The target is a UspA domain-containing protein from Actinomycetota, possibly a single domain of it: MLLATLGVPLDPAAMRFAVDAAVEAGRPLVVANVVELPPLPLSVILGYDQLEDAPETAETLAASAELARSLGVRVERLRVRSPRPVAALLEIAGELRPGLLVFGPESGRLSRRARRKAVRAITDNVACLVWLAG

The starting design is a 93-residue minibinder: HRRRFRLTRRQLRRVRRVVRDMEVRQDRNGDVYLYFYQFDERNRFYVRDLDREEINYLRYLIREMRRARDDDELNDLLNEFADVAGLDDFVDQ

Predicted starting complex, target first:
């Protein structure tokens, strides 16, 4: 199971749906945050510029992983930095081949245009079942 | 245009930790990323487009950085790594 966001907090319903699906299927959960960043200075990789998720986003990622672990689900957290974040998400889905992709950005946190572009790319290119927040 | 940089001993200790398990990988589209643990997570940090020779050279530099005992040597290797990968980090600090 793959639960993903694009640098914004995870929708609570998406979090619950992905965790419940992973429990029901007896499958691992990958929780991914995919952030749009240009090729960045080395200091960002080394942690000098606090390459951390925004606090509210980090809280939802941690909550999702903790909930899954408390229910006996193996969970992995993945941080992705890319100049092409939607393309990176599609590649991750192609590599993991999850039974379900939960696209979980909280409603209103992505611009309408950004959400529409991401949703179109996901629905056009992902081979598995997709659950879309918001 | 990248500038050369000189890291402190503390900064180089951080480099040693990250380089220990860092890999250079390609996804199916041929896009290149650095793969490493930091902040208790796996990280994919996408870099500029690189050809096969450049990817192999980065892998060589990572092996050399892991083996370097001298801070001056590590700093020189990191400068070469940053130049090849297109990392322009310390110009803006």
């Amino acid at each position: 199971m793959l639960l993903a966001t694009l640098g914004v907090p995870l929708d609570p319903a998406a979090m619950r749906f992905a965790v419940d699906a992973a429990v029901e299927a007896g499958r691992p959960l990958v929780v991914a945050n995919v952030v749009e960043l240009p090729p960045l200075p080395l200091s960002v990789i080394l942690g000098y510029d606090q390459l951390e998720d925004a606090p509210e986003t980090a809280e939802t990622l941690a909550a999702s992983a903790e909930l899954a672990r408390s229910l006996g689900v193996r969970v992995e957290r993945l941080r992705v930095r890319s100049p092409r974040p939607v393309a990176a998400l599609l590649e991750i889905a192609g590599e993991l081949r999850p039974g379900l992709l939960v696209f979980g950005p909280e409603s209103g946190r992505l611009s309408r245009r950004a959400r529409r572009k991401a949703v179109r790319a996901i629905t056009d290119n992902v081979a598995c079942l997709v659950w879309l927040a918001g | 245009h990248r500038r050369r940089f000189r890291l402190t001993r503390r900064q180089l200790r951080r480099v040693r930790r990250v380089v220990r398990d860092m890999e250079v990988r390609q996804d199916r589209n041929g896009d290149v990323y650095l793969y490493f643990y930091q902040f208790d997570e796996r990280n994919r940090f996408y870099v500029r487009d690189l050809d096969r020779e450049e990817i192999n050279y980065l892998r060589y530099l990572i092996r050399e950085m892991r083996r370097a005992r001298d801070d001056d040597e590590l700093n020189d290797l990191l400068n070469e790594f940053a130049d090849v990968a297109g990392l322009d980090d310390f110009v803006d600090q």

The target's site includes a greasy loop and short helix (Leu37 to Gly47), an arginine-rich strand (Glu76 to Ser82), and a helix carrying Glu91 and Glu95. The binder's third strand pairs with that target strand. All structures and binding changes here come from computer prediction, with nothing measured at the bench. Each mutant is compared with the reference, meaning the best design so far, and substitutions are always in the binder.

## Mutant 1: Asp31→Gln and Arg42→Val

Asp31, in the second strand, forms a salt bridge with target Arg84. Arg42, in the third, forms one with target Glu76 and bonds through its backbone to Arg79. Computed binding hardly moves, and neither substitution is kept.

Gln31 hydrogen-bonds to Arg84, while Val42 rests against target Glu76 and Leu78 and pairs with the Arg77 and Arg79 backbone. These contacts may offset the lost salt bridges.

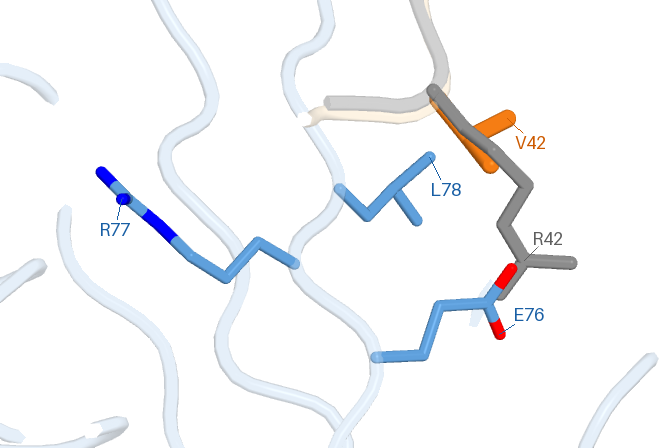
Arg42→Val near target Glu76, Arg77 and Leu78, with the old side chain gray, the new one orange and target residues blue. Throughout, dashed lines are the polar contacts of just the one model drawn; the text goes by what most predictions agree on, which may be fewer bonds.

## Mutant 2: Arg28→Ser

Loop residue Arg28 lies against target Glu91 and Gly94, holding Glu91 by a salt bridge and a backbone hydrogen bond. With serine, computed binding goes up sharply, and this becomes the reference.

Ser28 keeps the backbone bond and replaces the salt bridge with a hydrogen bond. A short polar side chain may let the loop settle more easily against the helix, though the contacts don't explain so large a gain.

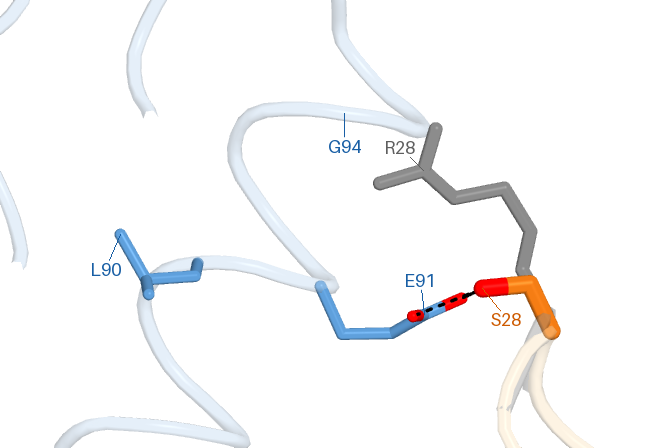
Arg28→Ser beside target Leu90, Glu91 and Gly94.

## Mutant 3: Glu41→Val

In the third strand, Glu41 makes salt bridges with target Arg77 and Arg79 but sits near the like-charged Asp53. Computed binding is essentially unchanged, so Glu41 stays.

Val41 lies against target Arg77, Leu78 and Arg79. Valine suits a strand and avoids the repulsion, which plausibly balances the lost attraction.

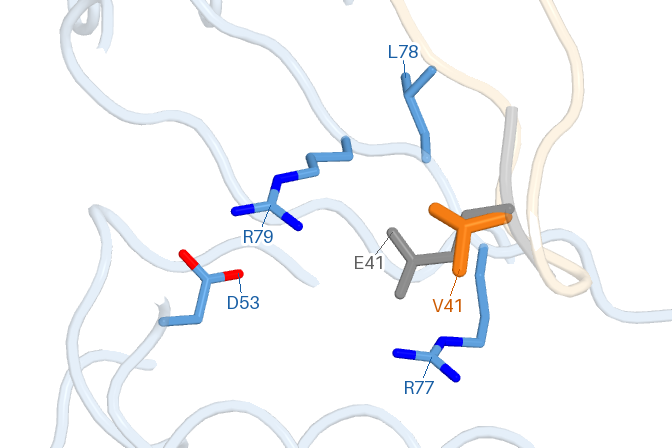
Glu41→Val with target Asp53, Arg77, Leu78 and Arg79.

## Mutant 4: Asn43→Gln

Asn43, also in the third strand, leans on target Arg79. The substitution sends computed binding up and is carried forward.

Gln43 retains that contact and adds a hydrogen bond to target Arg81, while binder Arg44 now touches target Leu78. The extra methylene probably gives the amide the reach it needs.

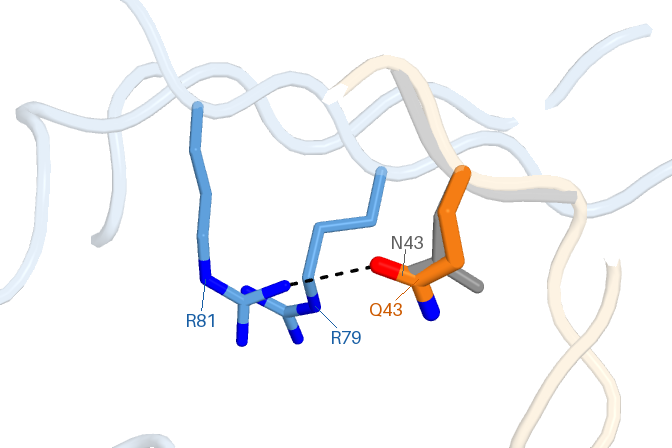
Asn43→Gln next to target Arg79 and Arg81.

## Mutant 5: Gln11→Lys and Gln38→Asn

Gln11, in the first helix, touches target Tyr48 and makes a backbone hydrogen bond with it. Gln38, in the second strand, bonds to the backbone of target Ile45. Computed binding goes down, and the pair is dropped.

Both new residues keep those interactions, but binder Arg42 loses touch with target Glu76, and binder Phe45 with target Pro38. The binder may sit a little differently; neither substitution can be singled out.

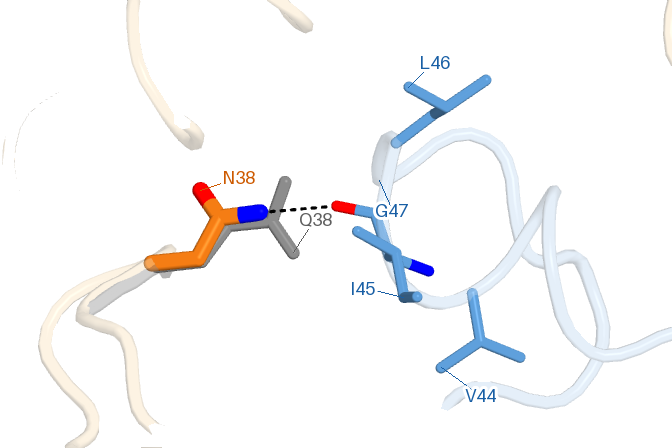
Gln38→Asn alongside target Val44, Ile45, Leu46 and Gly47.

## Mutant 6: Phe45→Leu and Leu78→Phe

Phe45, in the third strand, contacts target Leu37, Pro38, Pro41, Val44, Ile45 and Arg81. Leu78, in the third helix, only grazes target Leu42 and Leu46. Together the substitutions take computed binding up, giving a new reference.

Leu45 keeps Val44, Ile45 and Arg81, and Phe78 reaches target Ile45 and Leu46. Binder Gln38 shifts its bond to the target Val44 backbone, Leu87 gains a backbone bond with target Leu42, and Val91 meets target Leu37. Redistributing the bulk seems to seat the greasy segment better, but the credit belongs to the pair.

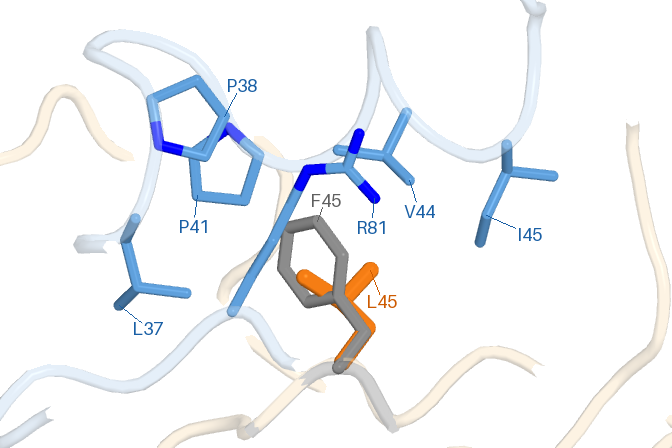
Phe45→Leu among target Leu37, Pro38, Pro41, Val44, Ile45 and Arg81.

## Mutant 7: Tyr46→His and Leu87→Tyr

Third-strand Tyr46 stretches along target Val80 to Pro83. Loop residue Leu87 touches target Pro41 and Leu42, pairing with the latter's backbone. Computed binding goes down steeply, and the reference stands.

His46 keeps its backbone bond to target Arg81 and touches Leu37 and Pro83, but no longer covers Val80 to Ser82. Tyr87 still meets Pro41 and Leu42 but loses the backbone bond. Either loss could be responsible.

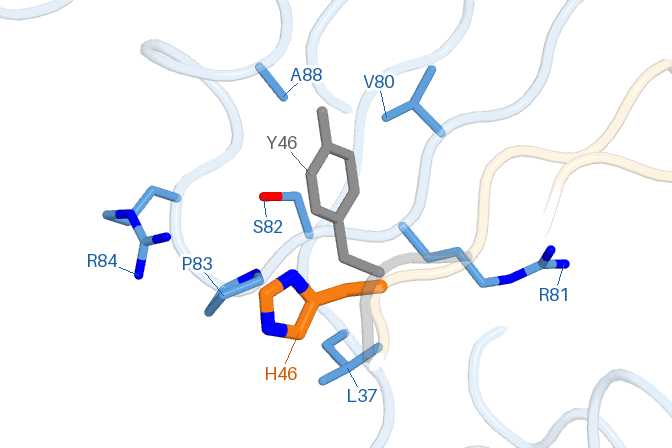
Tyr46→His near target Leu37, Val80 to Arg84, and Ala88.

## Mutant 8: Gln38→Ala and Phe78→Leu

Gln38 bonds to the target Val44 backbone, and Phe78 covers target Ile45 and Leu46. This mutant brings a large drop in computed binding and is discarded.

Neither smaller residue holds a lasting contact with the target. The short helix loses both a polar anchor and hydrophobic cover, which likely explains the fall, although their shares are unknown.

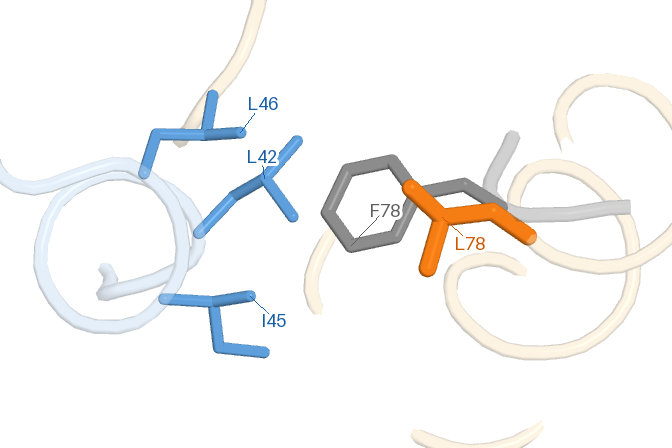
Phe78→Leu facing target Leu42, Ile45 and Leu46.

## Mutant 9: Val18→Ile

Val18, in the first helix, just brushes target Ile45. Computed binding stays level, and valine remains.

The longer Ile18 makes fuller contact with Ile45, but binder Phe39 parts from target Gly47 and binder Leu87 from target Pro41. The changes may cancel.

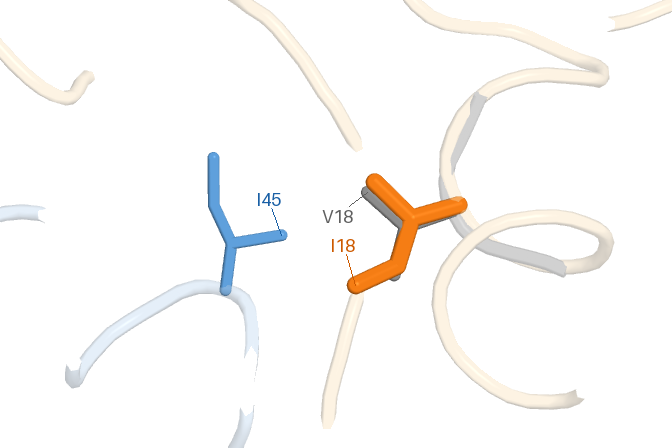
Val18→Ile beside target Ile45.

## Mutant 10: Asp88→Phe

Asp88 sits in the binder's tail loop, at the fringe of target Leu40 and Leu42. There is no real change in computed binding, so the substitution is left out.

Phe88 settles against Leu42, and binder Phe36 reaches target Ile45. However, binder Phe5 and Leu7 lose target Leu42 and Leu46 respectively, suggesting that hydrophobic contact is mostly being moved around.

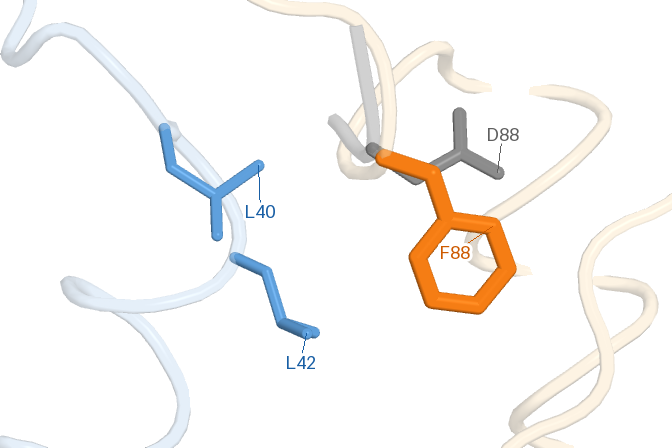
Asp88→Phe near target Leu40 and Leu42.

## Mutant 11: Glu41→Gly and Gln43→Ser

Glu41 bridges target Arg77 and Arg79, while Gln43 touches Arg79 and bonds to Arg81. Down goes computed binding, by a wide margin, and both originals stay.

Gly41 and Ser43 scarcely reach the arginines, and a new salt bridge from binder Asp40 to Arg79 does not compensate. Since valine was tolerated at 41, lost charge alone is an unlikely cause. Lost side-chain contact, the missing Arg81 bond and glycine's flexibility in a strand are better candidates.

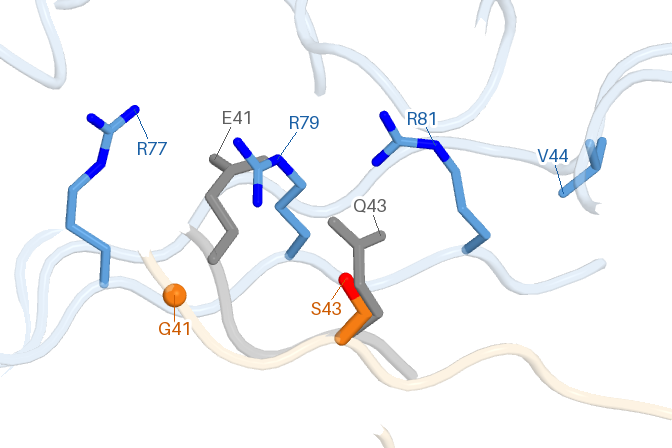
Glu41→Gly and Gln43→Ser with target Val44, Arg77, Arg79 and Arg81.

## Mutant 12: Asn29→Ser and Asp88→Phe

Loop residue Asn29 hydrogen-bonds to target Glu91, and Asp88 skims target Leu40 and Leu42. Computed binding holds steady, leaving the reference in place.

Ser29 preserves the bond and Phe88 again meets Leu42. That extra contact apparently adds little, as it did alone.

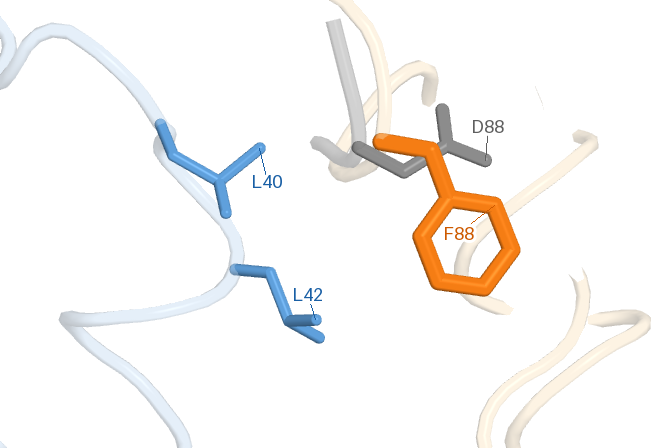
Asp88→Phe by target Leu40 and Leu42.

## Mutant 13: Asn29→Ser

Here the hydrogen-bonding partner of target Glu91 at position 29 changes by itself. Computed binding is about the same, and Asn29 is retained.

Serine makes an equivalent bond, so either small polar residue seems adequate.

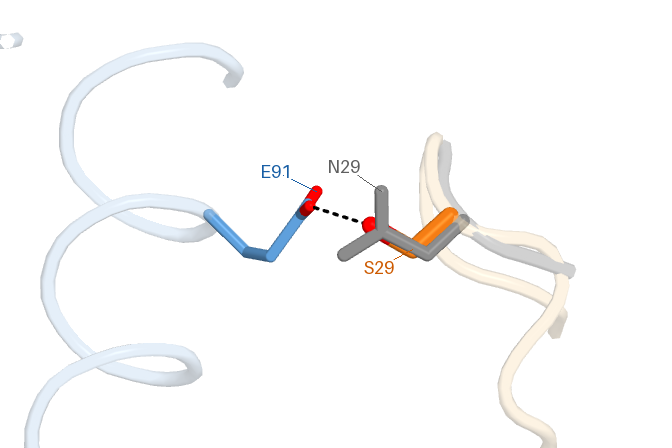
Asn29→Ser next to target Glu91.

## Mutant 14: Phe36→Tyr

Second-strand Phe36 has only glancing contact with target Val44 and Ile45. Tyrosine leaves computed binding flat and is not adopted.

The ring remains peripheral, and its hydroxyl finds no target partner. Binder Gln38 moves its bond from target Val44 to Ile45, and binder Leu45 loses Val44, evidently at little cost.

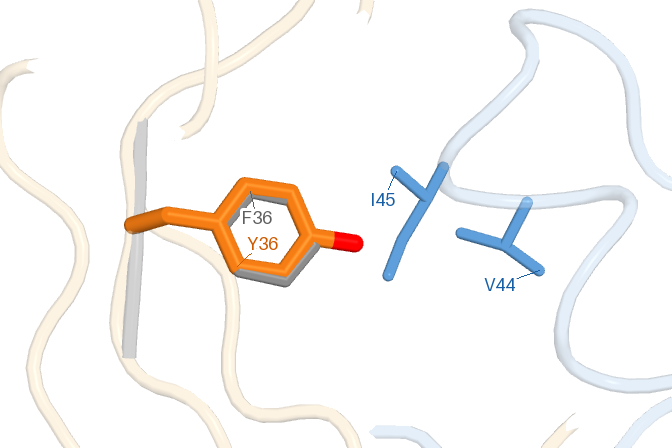
Phe36→Tyr near target Val44 and Ile45.

## Mutant 15: Phe39→Leu

Loop residue Phe39 rests on target Gly47. No clear shift in computed binding follows, so phenylalanine stays.

Leu39 touches target Gln50 instead, probably exchanging one modest contact for another.

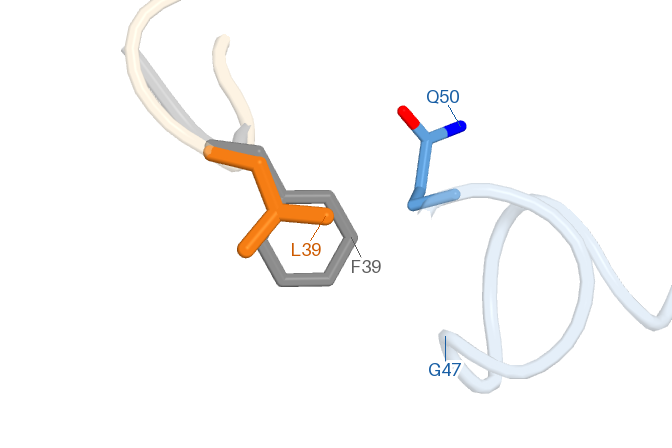
Phe39→Leu with target Gly47 and Gln50.

## Mutant 16: Phe36→Tyr and Glu53→Arg

Phe36 is at the margin of target Val44 and Ile45, and Glu53, in the second helix, has no regular target partner. Computed binding neither rises nor falls appreciably, and the reference is unchanged.

Tyr36 stays marginal and Arg53 doesn't engage the target, which may be why reversing the charge matters so little.

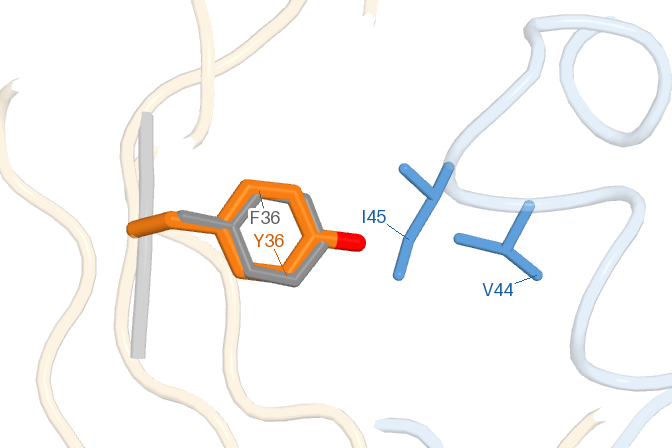
Phe36→Tyr beside target Val44 and Ile45.

## The overall best design

Mutant 6 is the best, carrying Arg28→Ser, Asn43→Gln, Phe45→Leu and Leu78→Phe. Its computed binding is far above the starting design's, and its interface is predicted with confidence.

Its sequence is: HRRRFRLTRRQLRRVRRVVRDMEVRQDSNGDVYLYFYQFDERQRLYVRDLDREEINYLRYLIREMRRARDDDELNDLFNEFADVAGLDDFVDQ

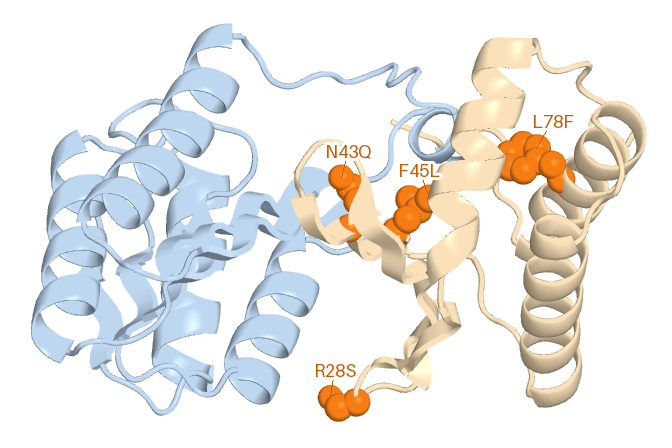
The final complex, with the target pale blue, the binder pale orange and side chains that differ from the start as orange spheres.

The predictions favor a binder strand whose backbone pairs with target Arg77, Arg79 and Arg81, and whose side chains are substantial enough to lie against them. That means glutamate or valine at binder position 41 and a long amide at 43, with Tyr46 covering target Val80 to Pro83. Near target Glu91, they favor small hydrogen-bonding residues, especially serine over arginine at binder position 28.

For the target's greasy segment, the favored arrangement is binder Leu45 with Phe78, supported by Leu87 and by Gln38 bonding to the target backbone. Extra hydrophobic bulk at binder positions 18 and 88 brings no predicted benefit, and an individual salt bridge is often replaceable. Avoid shrinking 41 and 43 together, shrinking 38 and 78 together, or combining His46 with Tyr87, all of which sharply lower computed binding. Lys11 with Asn38 is also disfavored, though less strongly.